# Reading changes at the interface of an 88-residue minibinder against a PadR-family protein

The target is the PadR N-terminal domain-containing transcription regulator from Candidatus Verstraetearchaeota archaeon.

Target sequence: MRKASKVDEAALRDKAIAWLRSKGYRVEAGKQLLVSKIDIYAVKDGEKLAVQVLGDAEEYRQGMQVLLAAKAELGDVTCMLLLPTVTQKVREVADKLGIRVIAMDEIGVRESEVAETRLSDTKLKVLAAIYCCEKEGKDAYGYAIWRVLRKSFNMFKDFEDMGNIYRHLDELERMKYIKLTEVTATGKARKIYKLTAKARQLLEEHGMPYVEKIISAGGRG

Starting binder sequence: MDEDDEFIEVFKELVIAAYDLVLEIAEGDGHGYYKDEVKDYIDAAKERLRKYARSRGGGNDNSSNQYRRFIAIFRFFEELFEQLFSEE

Structure prediction before any mutation:
């Protein structure tokens, strides 16, 4: 069985909004309630939908939590969870909870339309670490990135995990989110990573919570 | 507003824990032992909300709009929990 399918959540959410509008719904994105925030609230002829969209099918529990809280607050609403893929287990749980689950292909969204900009949470955190180094006027090299990830996200606890970090950095460079520069000051080469404009835009759209967490952690040592 | 923020955060934590329990029940097959535990958990959560509302309202009878909304959320989970057990 495949591991959970992951897609660009913001792109999938935009497709879901377009789909609902094409069916005649009036759509409110990001409706804040007392406890929960609904990705999409949609209304048509008295029918009310609370829709959560997730880019990672393995995170379905989080989506269901939000929908159930929204149902409790709103009462007369149909709960809908949109995932990249839907397993039998997820469908069985949703049926027990009165939640409608929909796979992205059921609304006509192809993986190619949402897959190209998807980065893992780990890669976004790596980009956020580099961003914070640059904001502080510091060079973003492997050890500096590792310290930020360990301190702010409790990740890669052993220094031996540096190989995993360099693999992510290699992949991000191939995807043109970062550039590598070698500096040979003091007779030793050091690899310094810098964000591209593509990465800064991605962070502004999807990565600012990670940037904010790094900032809040760095001032309290 | 600091008191409101604390109240909402305590409530959110209790709601998250209740949702996790309901989801575990919906995902699992061990049905008989969860009924009393969930009821105890819900009752404890309501008591924590009542204590918080009383400390903030100065001994009011818990008629505040936010207290009623929080109680409604826990009643919904109680109803959903009982539905899950009746299907067994």
């Amino acid at each position: 069985m495949r591991k959970a399918s992951k897609v660009d959540e913001a792109a999938l959410r935009d497709k879901a909004i377009a789909w609902l509008r094409s069916k005649g719904y009036r759509v409110e994105a990001g409706k804040q309630l007392l406890v929960s925030k609904i990705d999409i609230y949609a209304v048509k002829d008295g029918e009310k939908l609370a829709v959560q969209v997730l880019g990672d099918a393995e995170e379905y529990r989080q989506g269901m939590q939000v929908l159930l809280a929204a149902k409790a607050e709103l009462g007369d609403v149909t709960c809908m969870l949109l995932l990249p893929t839907v397993t039998q287990k997820v469908r069985e749980v949703a049926d027990k909870l009165g939640i409608r689950v929909i796979a992205m292909d059921e609304i006509g969204v192809r993986e190619s339309e949402v897959a190209e900009t998807r980065l893992s949470d780990t890669k976004l955190k790596v980009l956020a670490a580099i961003y914070c180094c640059e904001k502080e006027g510091k060079d973003a090299y492997g050890y500096a990135i590792w310290r930020v990830l360990r301190k702010s996200f409790n990740m890669f606890k052993d220094f031996e995990d540096m190989g995993n970090i360099y693999r992510h950095l290699d992949e991000l460079e191939r995807m043109k989110y970062i550039k590598l520069t070698e500096v040979t000051a003091t007779g030793k080469a050091r690899k310094i990573y810098k964000l591209t404009a593509k990465a800064r835009q991605l962070l502004e759209e999807h990565g600012m919570p990670y940037v904010e967490k790094i900032i809040s952690a760095g001032g309290r040592g | 507003m600091d008191e409101d923020d604390e109240f909402i955060e305590v409530f959110k934590e209790l709601v998250i824990a209740a949702y996790d329990l309901v989801l575990e029940i919906a995902e699992g097959d061990g049905h008989g032992y969860y009924k009393d535990e969930v009821k105890d958990y819900i009752d404890a959560a309501k008591e924590r909300l009542r204590k918080y509302a009383r400390s903030r309202g100065g001994g009011n009878d818990n008629s505040s709009n936010q207290y009623r909304r929080f109680i409604a959320i826990f009643r919904f989970f109680e109803e959903l929990f009982e539905q899950l057990f009746s299907e067994e």

Every structure and every binding outcome described here is a computer prediction; nothing was measured in a lab.

## Trial 1: Glu24→Asp and Gly32→Leu

With these two changes, the binder was more likely to bind than the starting design, by the model, so it became the baseline. Glu24, on helix 1, had only grazed the target's Arg61. Asp24 formed a salt bridge with it. Residue 32 sits in a loop and had no steady target contact as either Gly or Leu. The new charge pairing may account for the gain, but the changes were made together, so an indirect effect of Leu32 can't be excluded.

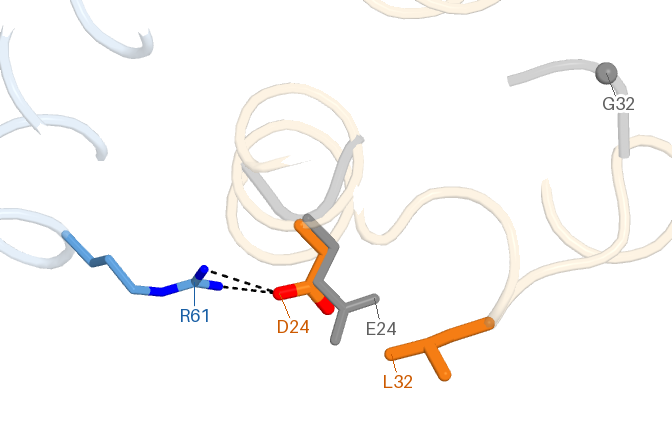
Close-up of Glu24→Asp and Gly32→Leu near target Arg61, with the old side chains in gray, the new ones in orange and the target in blue. Here and below, any dashes link polar atoms that lie close in one sampled model; the discussion ignores those that don't recur across predictions.

## Trial 2: Asp20→Glu and Phe70→Pro

Predicted binding was reduced, and the baseline stayed as it was. On helix 1, Asp20 had a salt bridge and a backbone hydrogen bond to the target's Arg61, plus a hydrogen bond to Gln65. Glu20 kept only the salt bridge. On helix 3, Phe70 had rested against Leu34 and Val35 of the target, and Pro70 kept only Leu34. Phe11 picked up contacts with both of those residues, which did not make up the difference. Proline fits poorly inside a helix, a likely part of the cost, though the pair can't be separated.

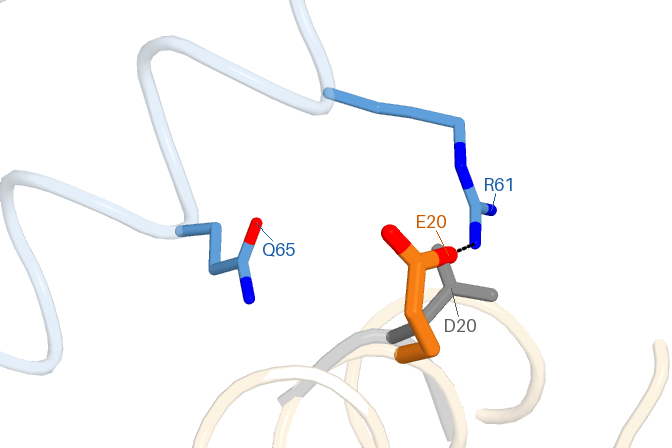
Close-up of Asp20→Glu beside target residues Arg61 and Gln65.

## Trial 3: Val15→Asp and Phe70→Ile

This pair was also less likely to bind, by the model, and was not carried forward. Val15, on helix 1, had touched the target's Val35; Asp15 lost that and only skimmed Ala69. Ile70 kept the contact with Leu34 but not the one with Val35. Tyr19 gained contacts with Gln65 and Ala69. An acid is a poor match for a greasy neighbor like Val35, which probably hurt, but the smaller side chain at 70 may have contributed too.

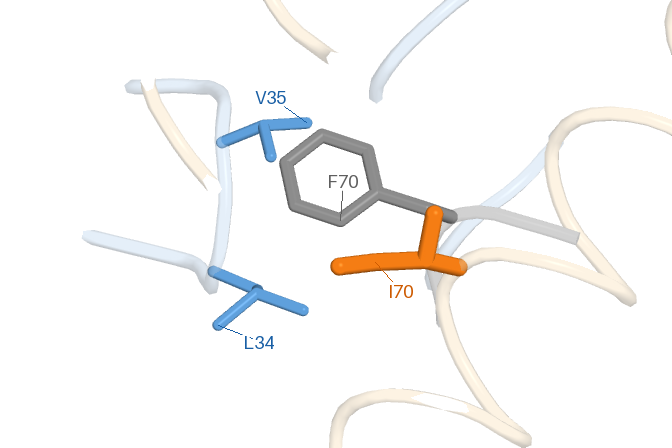
Close-up of Phe70→Ile beside target residues Leu34 and Val35.

## Trial 4: Tyr19→Lys and Arg69→Met

Predicted binding fell sharply, and the baseline was kept. Tyr19, on helix 1, had lain against the target's Leu68. Arg69, on helix 3, had touched Leu34 and formed a salt bridge with Glu73. For the new Lys19 and Met69, the model gave no placement reliable enough to interpret, so their contacts can't explain the drop. One plausible factor is that Lys brings a charge to a mostly nonpolar patch.

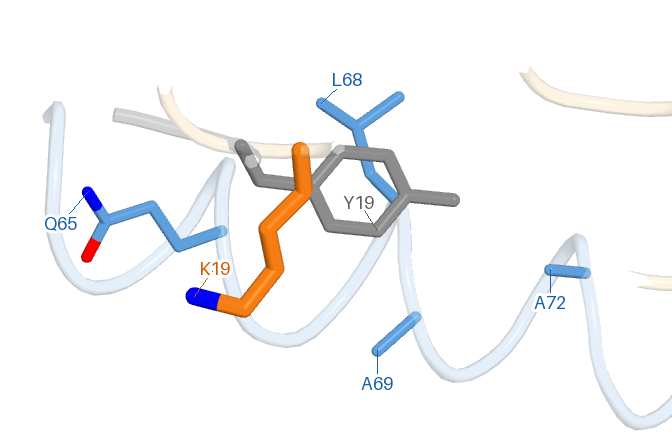
Close-up of Tyr19→Lys, with target residues Gln65, Leu68, Ala69 and Ala72.

## Trial 5: Arg69→Tyr and Phe76→Trp

The model put this version below the baseline, which therefore stood. Tyr69 still reached the target's Leu34 but, having no positive charge, lost the salt bridge with Glu73. Phe76, also on helix 3, had covered Leu68, Lys71 and Ala72; Trp76 covered only the last two. Val15 lost its contact with Val35 as well. The missing charge pair may have mattered, but the larger ring at 76 changed at the same time.

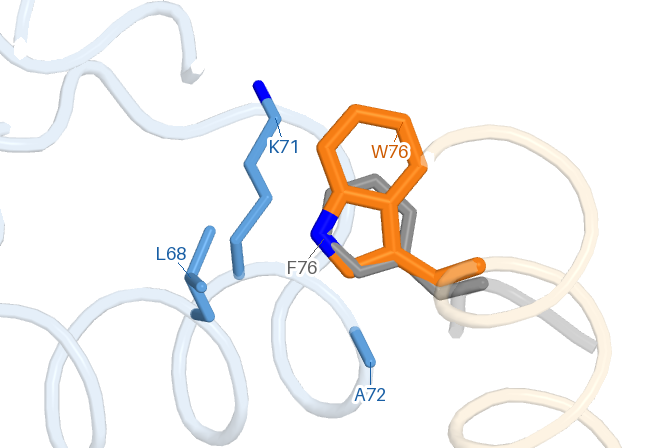
Close-up of Phe76→Trp against target residues Leu68, Lys71 and Ala72.

## Trial 6: Glu27→Asp and Phe76→His

Predicted binding was essentially unchanged, so the baseline remained. Glu27, on helix 1, had a hydrogen bond to the target's Tyr60, a salt bridge with Arg61, and contacts with Lys89 and Val93. The shorter Asp27 kept all of these but the one with Val93. His76 held the same three neighbors as Phe76, and its side chain added a hydrogen bond to the backbone of Leu68. Both positions kept most of their interactions, which fits the flat result.

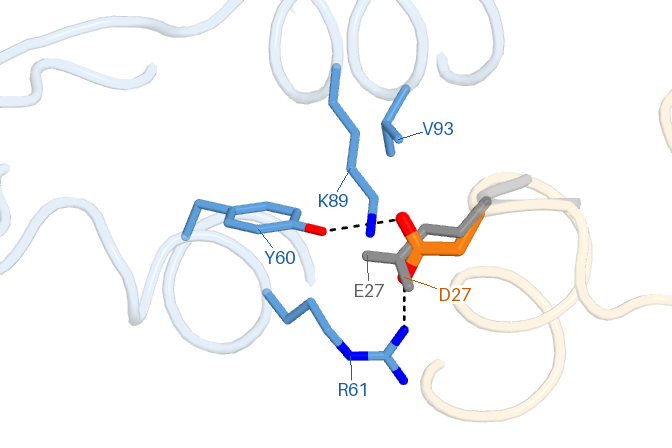
Close-up of Glu27→Asp among target residues Tyr60, Arg61, Lys89 and Val93.

## Trial 7: Asp20→Ser and Leu80→Trp

This binder was less likely to bind, by the model, and was set aside. Ser20 kept the hydrogen bond to the target's Gln65 but lost both the salt bridge and the backbone hydrogen bond to Arg61. On helix 3, Leu80 had touched Leu68, and Trp80 spread further, onto Lys96 and Leu97. That wider contact did not rescue the design. Losing the negative charge opposite Arg61 is the likelier problem, although strain from the bulky Trp is also possible.

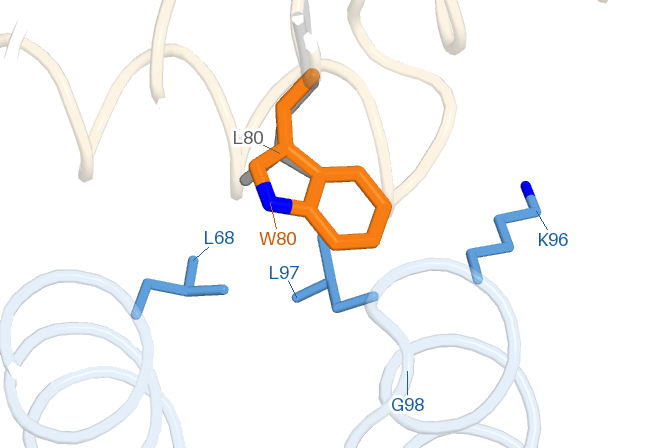
Close-up of Leu80→Trp near target residues Leu68, Lys96, Leu97 and Gly98.

## Trial 8: Tyr19→Ala and Gln66→Lys

Predicted binding improved, and this version became the new baseline. Ala19 gave up Tyr19's contact with the target's Leu68 and touched Gln65 instead. Phe77, on helix 3, now reached Leu68, while Leu80 lost it. Residue 66, also on helix 3, went from a marginal brush with Leu34 to no steady contact. A small residue at 19 may have left room for Phe77 to move in, though the contribution of Lys66 was not isolated.

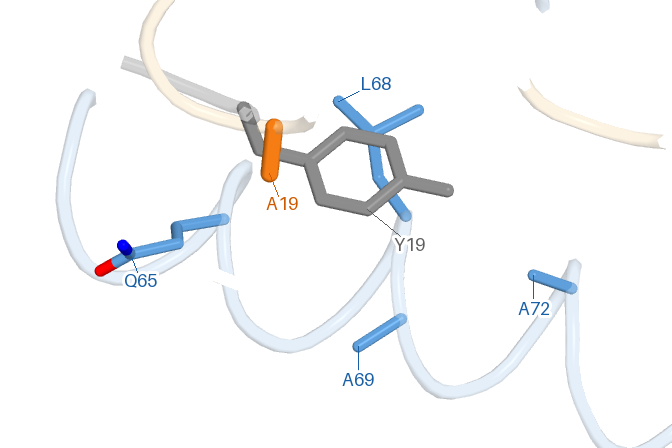
Close-up of Tyr19→Ala, with target residues Gln65, Leu68, Ala69 and Ala72.

## Trial 9: Leu23→Val and Phe76→Trp

The prediction hardly moved, and the baseline stayed. Leu23, on helix 1, had touched the target's Arg61, Met64, Gln65 and Leu97; the shorter Val23 kept only Arg61. Trp76 held Lys71 and Ala72 and added Leu68. Small contacts also appeared elsewhere: Ile16 with Val35, Asp20 with Gln65, and Phe77 with Ala72. Gains of nonpolar contact may have offset what Val23 gave up.

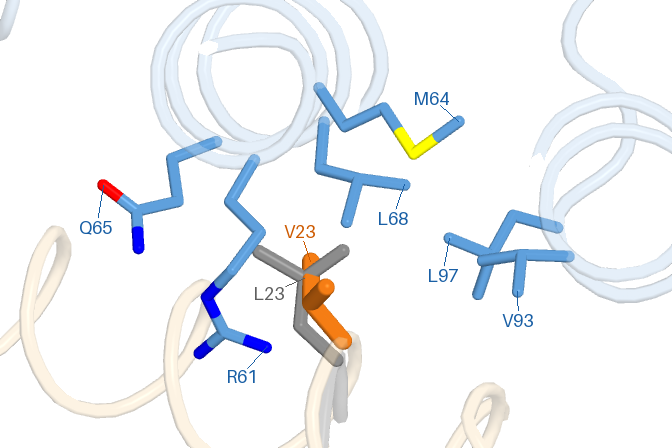
Close-up of Leu23→Val among target residues Arg61, Met64, Gln65, Leu68, Val93 and Leu97.

## Trial 10: Asp24→Ser and Glu27→Trp

Predicted binding was again about level with the baseline, which was retained. Together these changes removed two negative charges facing the target's Arg61. Ser24 merely grazed that residue, and Trp27 no longer touched it. Trp27 did lie against Tyr60, Lys89 and Val93, and its backbone formed a hydrogen bond to Lys89. Broad aromatic contact may have compensated for the lost salt bridges.

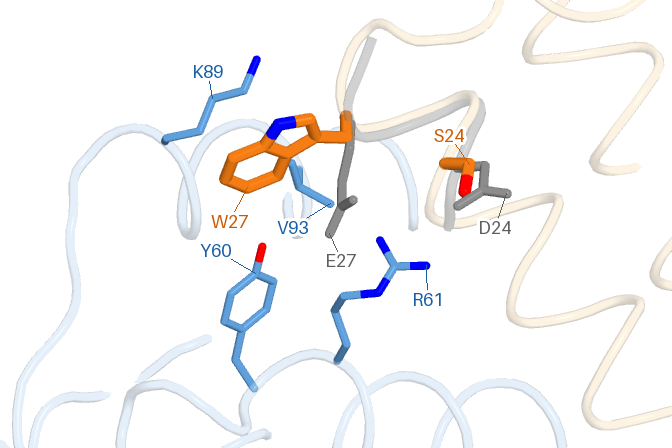
Close-up of Glu27→Trp and Asp24→Ser, with target residues Tyr60, Arg61, Lys89 and Val93.

## Trial 11: Phe76→Glu and Gln83→Met

With these changes the design was less likely to bind, by the model, so the baseline held. Phe76 had covered the target's Lys71 and Ala72, while Glu76 touched only Ala72 and formed no salt bridge with Lys71. Residue 83, further along helix 3, was marginal against Lys96 before and after. Swapping an aromatic ring for a charged chain beside Ala72 is the more likely cause.

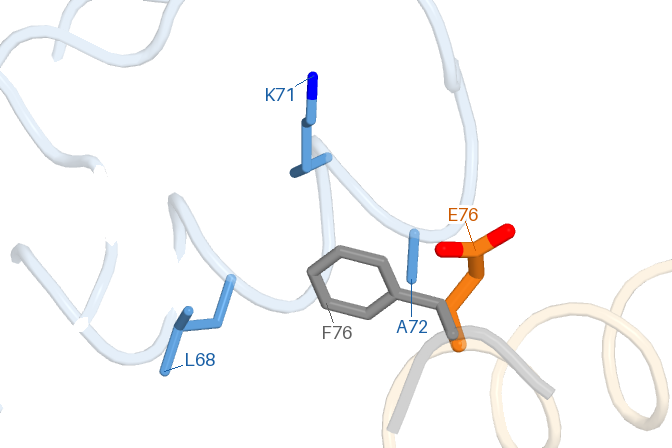
Close-up of Phe76→Glu against target residues Leu68, Lys71 and Ala72.

## Trial 12: Ala19→Gly and Phe77→Tyr

Predicted binding improved, and the pair was carried forward as the new baseline. Gly19 had little more than a glancing contact with the target's Gln65. Tyr77 kept Phe77's place against Leu68, and its side chain added a hydrogen bond to the backbone of Ala69. Leu80 regained Leu68. The polar group that Tyr adds to the ring offers a simple explanation, but Gly19 came with it and may have helped.

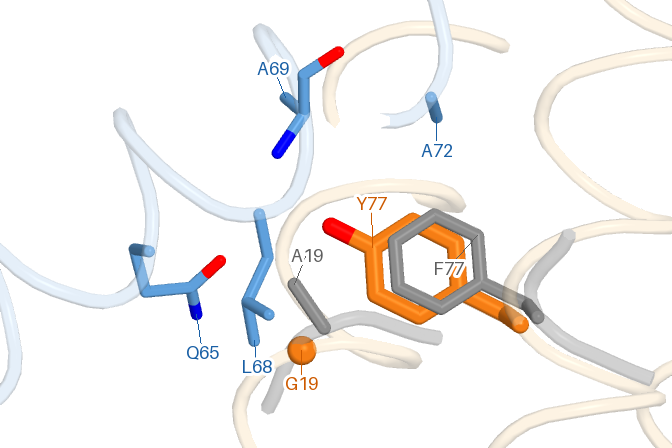
Close-up of Phe77→Tyr and Ala19→Gly, with target residues Gln65, Leu68, Ala69 and Ala72.

## Trial 13: Glu6→Arg and Glu79→Ala

The model saw practically no difference, and the baseline was unchanged. Glu6, on helix 1, and Glu79, on helix 3, had no steady contact with the target, and neither did their replacements. Even reversing the charge at position 6 left the prediction flat, as might be expected for residues away from the interface.

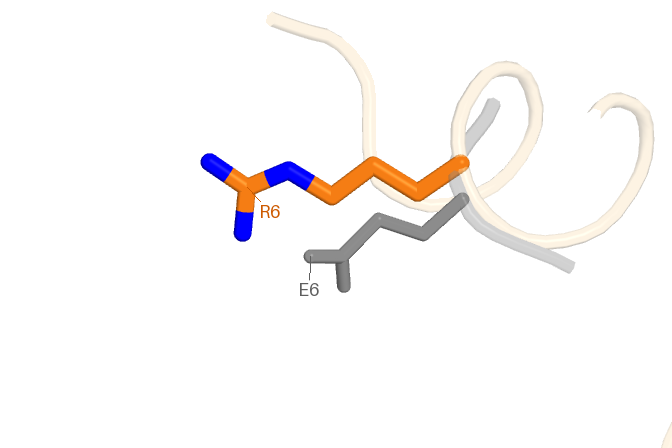
Close-up of Glu6→Arg, with no target residue close enough to be drawn.

## Trial 14: Leu23→Val and Phe76→Trp

This is the pair from Trial 9, now placed on the later baseline, and here predicted binding was reduced. The baseline stayed. Val23 again kept the target's Arg61 but lost Met64 and Gln65, while Trp76 held the same three neighbors as Phe76. This time Asp20 also lost its salt bridge with Arg61 and its hydrogen bond to Gln65, and Glu27 lost Lys89. Val22 gained Leu68. The lost polar contacts probably explain why the pair fared worse in this setting.

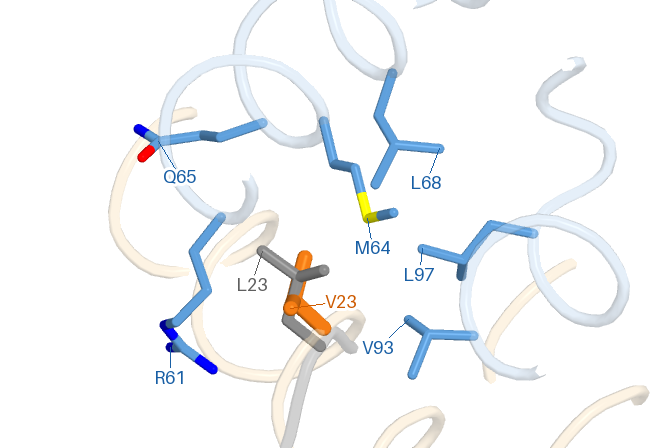
Close-up of Leu23→Val among target residues Arg61, Met64, Gln65, Leu68, Val93 and Leu97.

## Trial 15: Asp40→Ala and Ala72→Lys

Predicted binding was much the same, and the baseline was kept. Asp40, on helix 2, had no steady target contact, nor did Ala40. On helix 3, the binder's own Ala72 had none either, but Lys72 formed a side-chain hydrogen bond to the backbone of the target's Glu73. One added hydrogen bond, probably exposed to water, may simply be worth little.

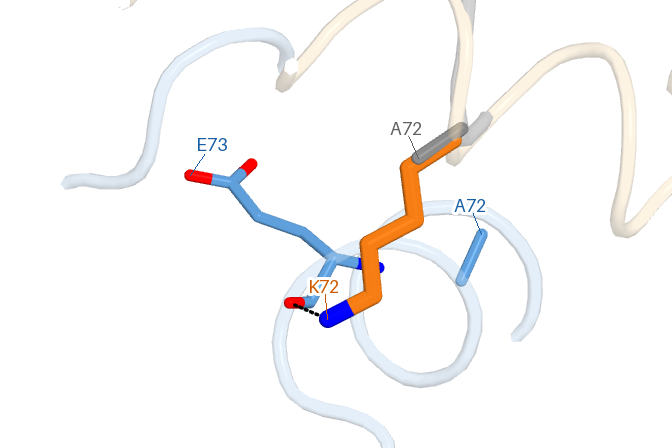
Close-up of the binder's Ala72→Lys beside target residues Ala72 and Glu73.

## Trial 16: Ala26→Ser and Leu84→Pro

Here the design became much less likely to bind, by the model, and the baseline stood. Ser26, on helix 1, kept the backbone hydrogen bond to the target's Lys96 and the contact with Leu97. Near the end of helix 3, Leu84 had rested on Lys96, and Pro84 lost it. Leu80 also lost Leu68, while Ile73 gained Val35. Proline's poor fit in a helix is the likelier reason, though Ser26 was not tested alone.

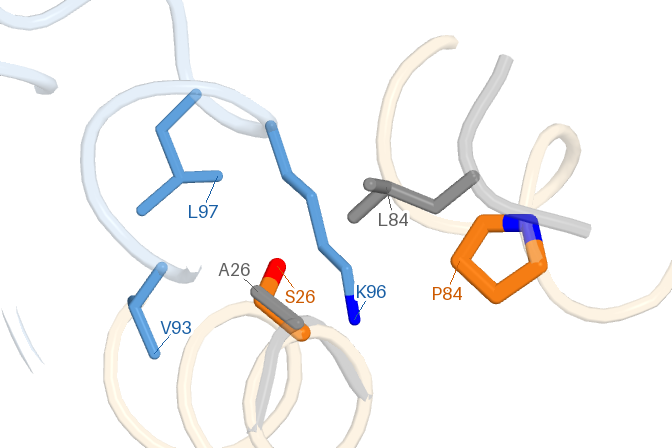
Close-up of Ala26→Ser and Leu84→Pro near target residues Val93, Lys96 and Leu97.

## Trial 17: Asp29→Lys and Arg69→Thr

Predicted binding was roughly unchanged, so the baseline remained. Lys29, in a loop, brought a positive charge near the target's Arg61, where Asp29 had made no steady contact. Thr69 lost the salt bridge with Glu73 but still touched both Glu73 and Leu34, and Lys66 gained Leu34. The contacts kept around Leu34 may have cushioned the lost charge pair.

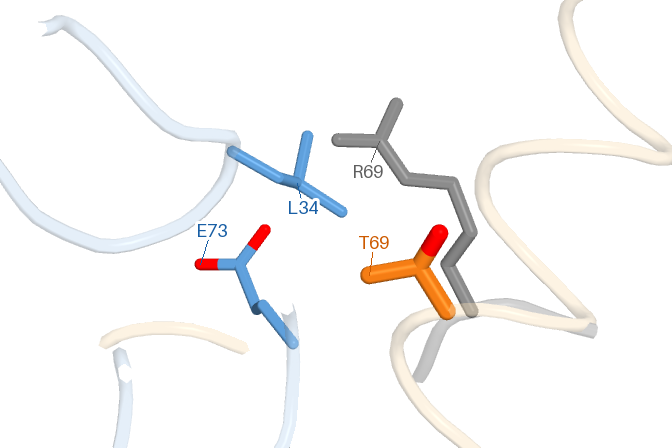
Close-up of Arg69→Thr beside target residues Leu34 and Glu73.

## Trial 18: Leu23→Phe and Ile73→Arg

Predicted binding dropped heavily, and the baseline was kept. Locally, both changes looked generous: Phe23 kept Leu23's neighbors and added the target's Val93 and Leu97, while Arg73 formed a salt bridge with Glu73 but lost Ala72. Elsewhere, Ile16 lost its backbone hydrogen bond to Gln65, Glu27 lost contact with Arg61, and Arg69 lost Leu34. Ile8 and Phe11 gained loop contacts. The extra bulk may have disturbed the fit between the partners.

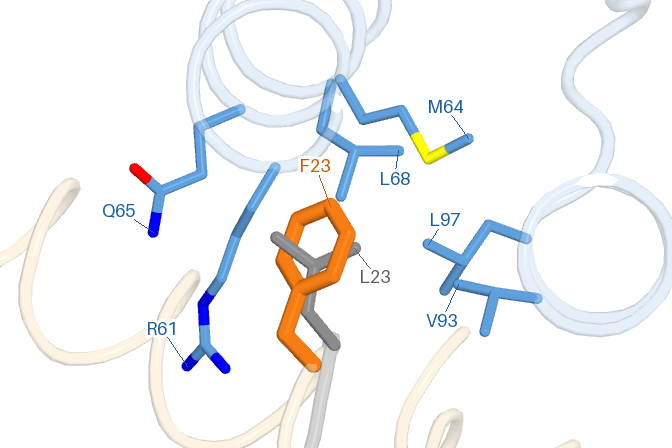
Close-up of Leu23→Phe, the old binder laid onto the new pose, with target residues Arg61, Met64, Gln65, Leu68, Val93 and Leu97.

## The final design

The best design overall was the baseline set in Trial 12. It carries Gly19, Asp24, Leu32, Lys66 and Tyr77, and was far more likely to bind than the starting design, by the model.

Final binder sequence: MDEDDEFIEVFKELVIAAGDLVLDIAEGDGHLYYKDEVKDYIDAAKERLRKYARSRGGGNDNSSNKYRRFIAIFRFYEELFEQLFSEE

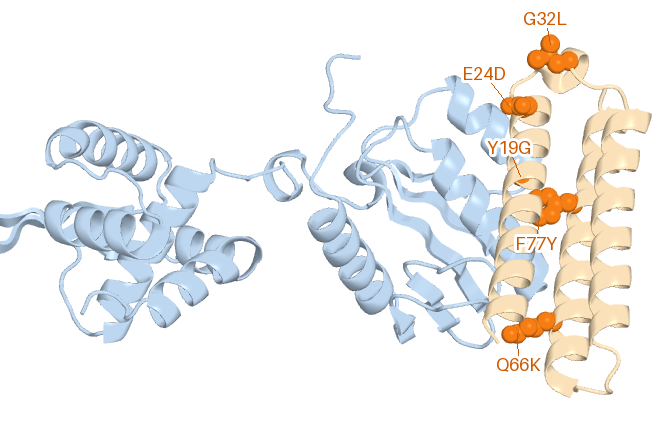
The whole final complex, target in pale blue and binder in pale orange, with the side chains that differ from the start shown as orange spheres.

## What this target wants from a binder

The predictions favor two binder helices, 1 and 3, that match a mixed surface. Around the target's Arg61, they favor acids on helix 1. Asp20 looks the most valuable, since both designs that replaced it did worse, though each carried a second change. Asp24 came in with a gain, yet it and Glu27 could be replaced together without a predicted loss.

Position 19 seems to want a small residue: Ala and Gly both arrived with improvements, and Lys with a steep drop. Across from Leu68 and Ala69, Tyr77 offers a ring plus a polar group. Position 76 accepted His, gave mixed results with Trp, and did worse with Glu. At position 23, Leu is the safest choice, as Val was neutral or worse and Phe came with a large loss.

Toward Leu34 and Val35, nonpolar Val15 and Phe70 are favored. Arg69 pairs with Glu73, but Thr69 was tolerated, so that salt bridge does not look essential.

The clearest things to avoid are proline within helix 3, an acid facing Val35, and extra bulk added only to gain contacts. Each of these warnings comes from paired changes, so they are best held as leanings, not rules.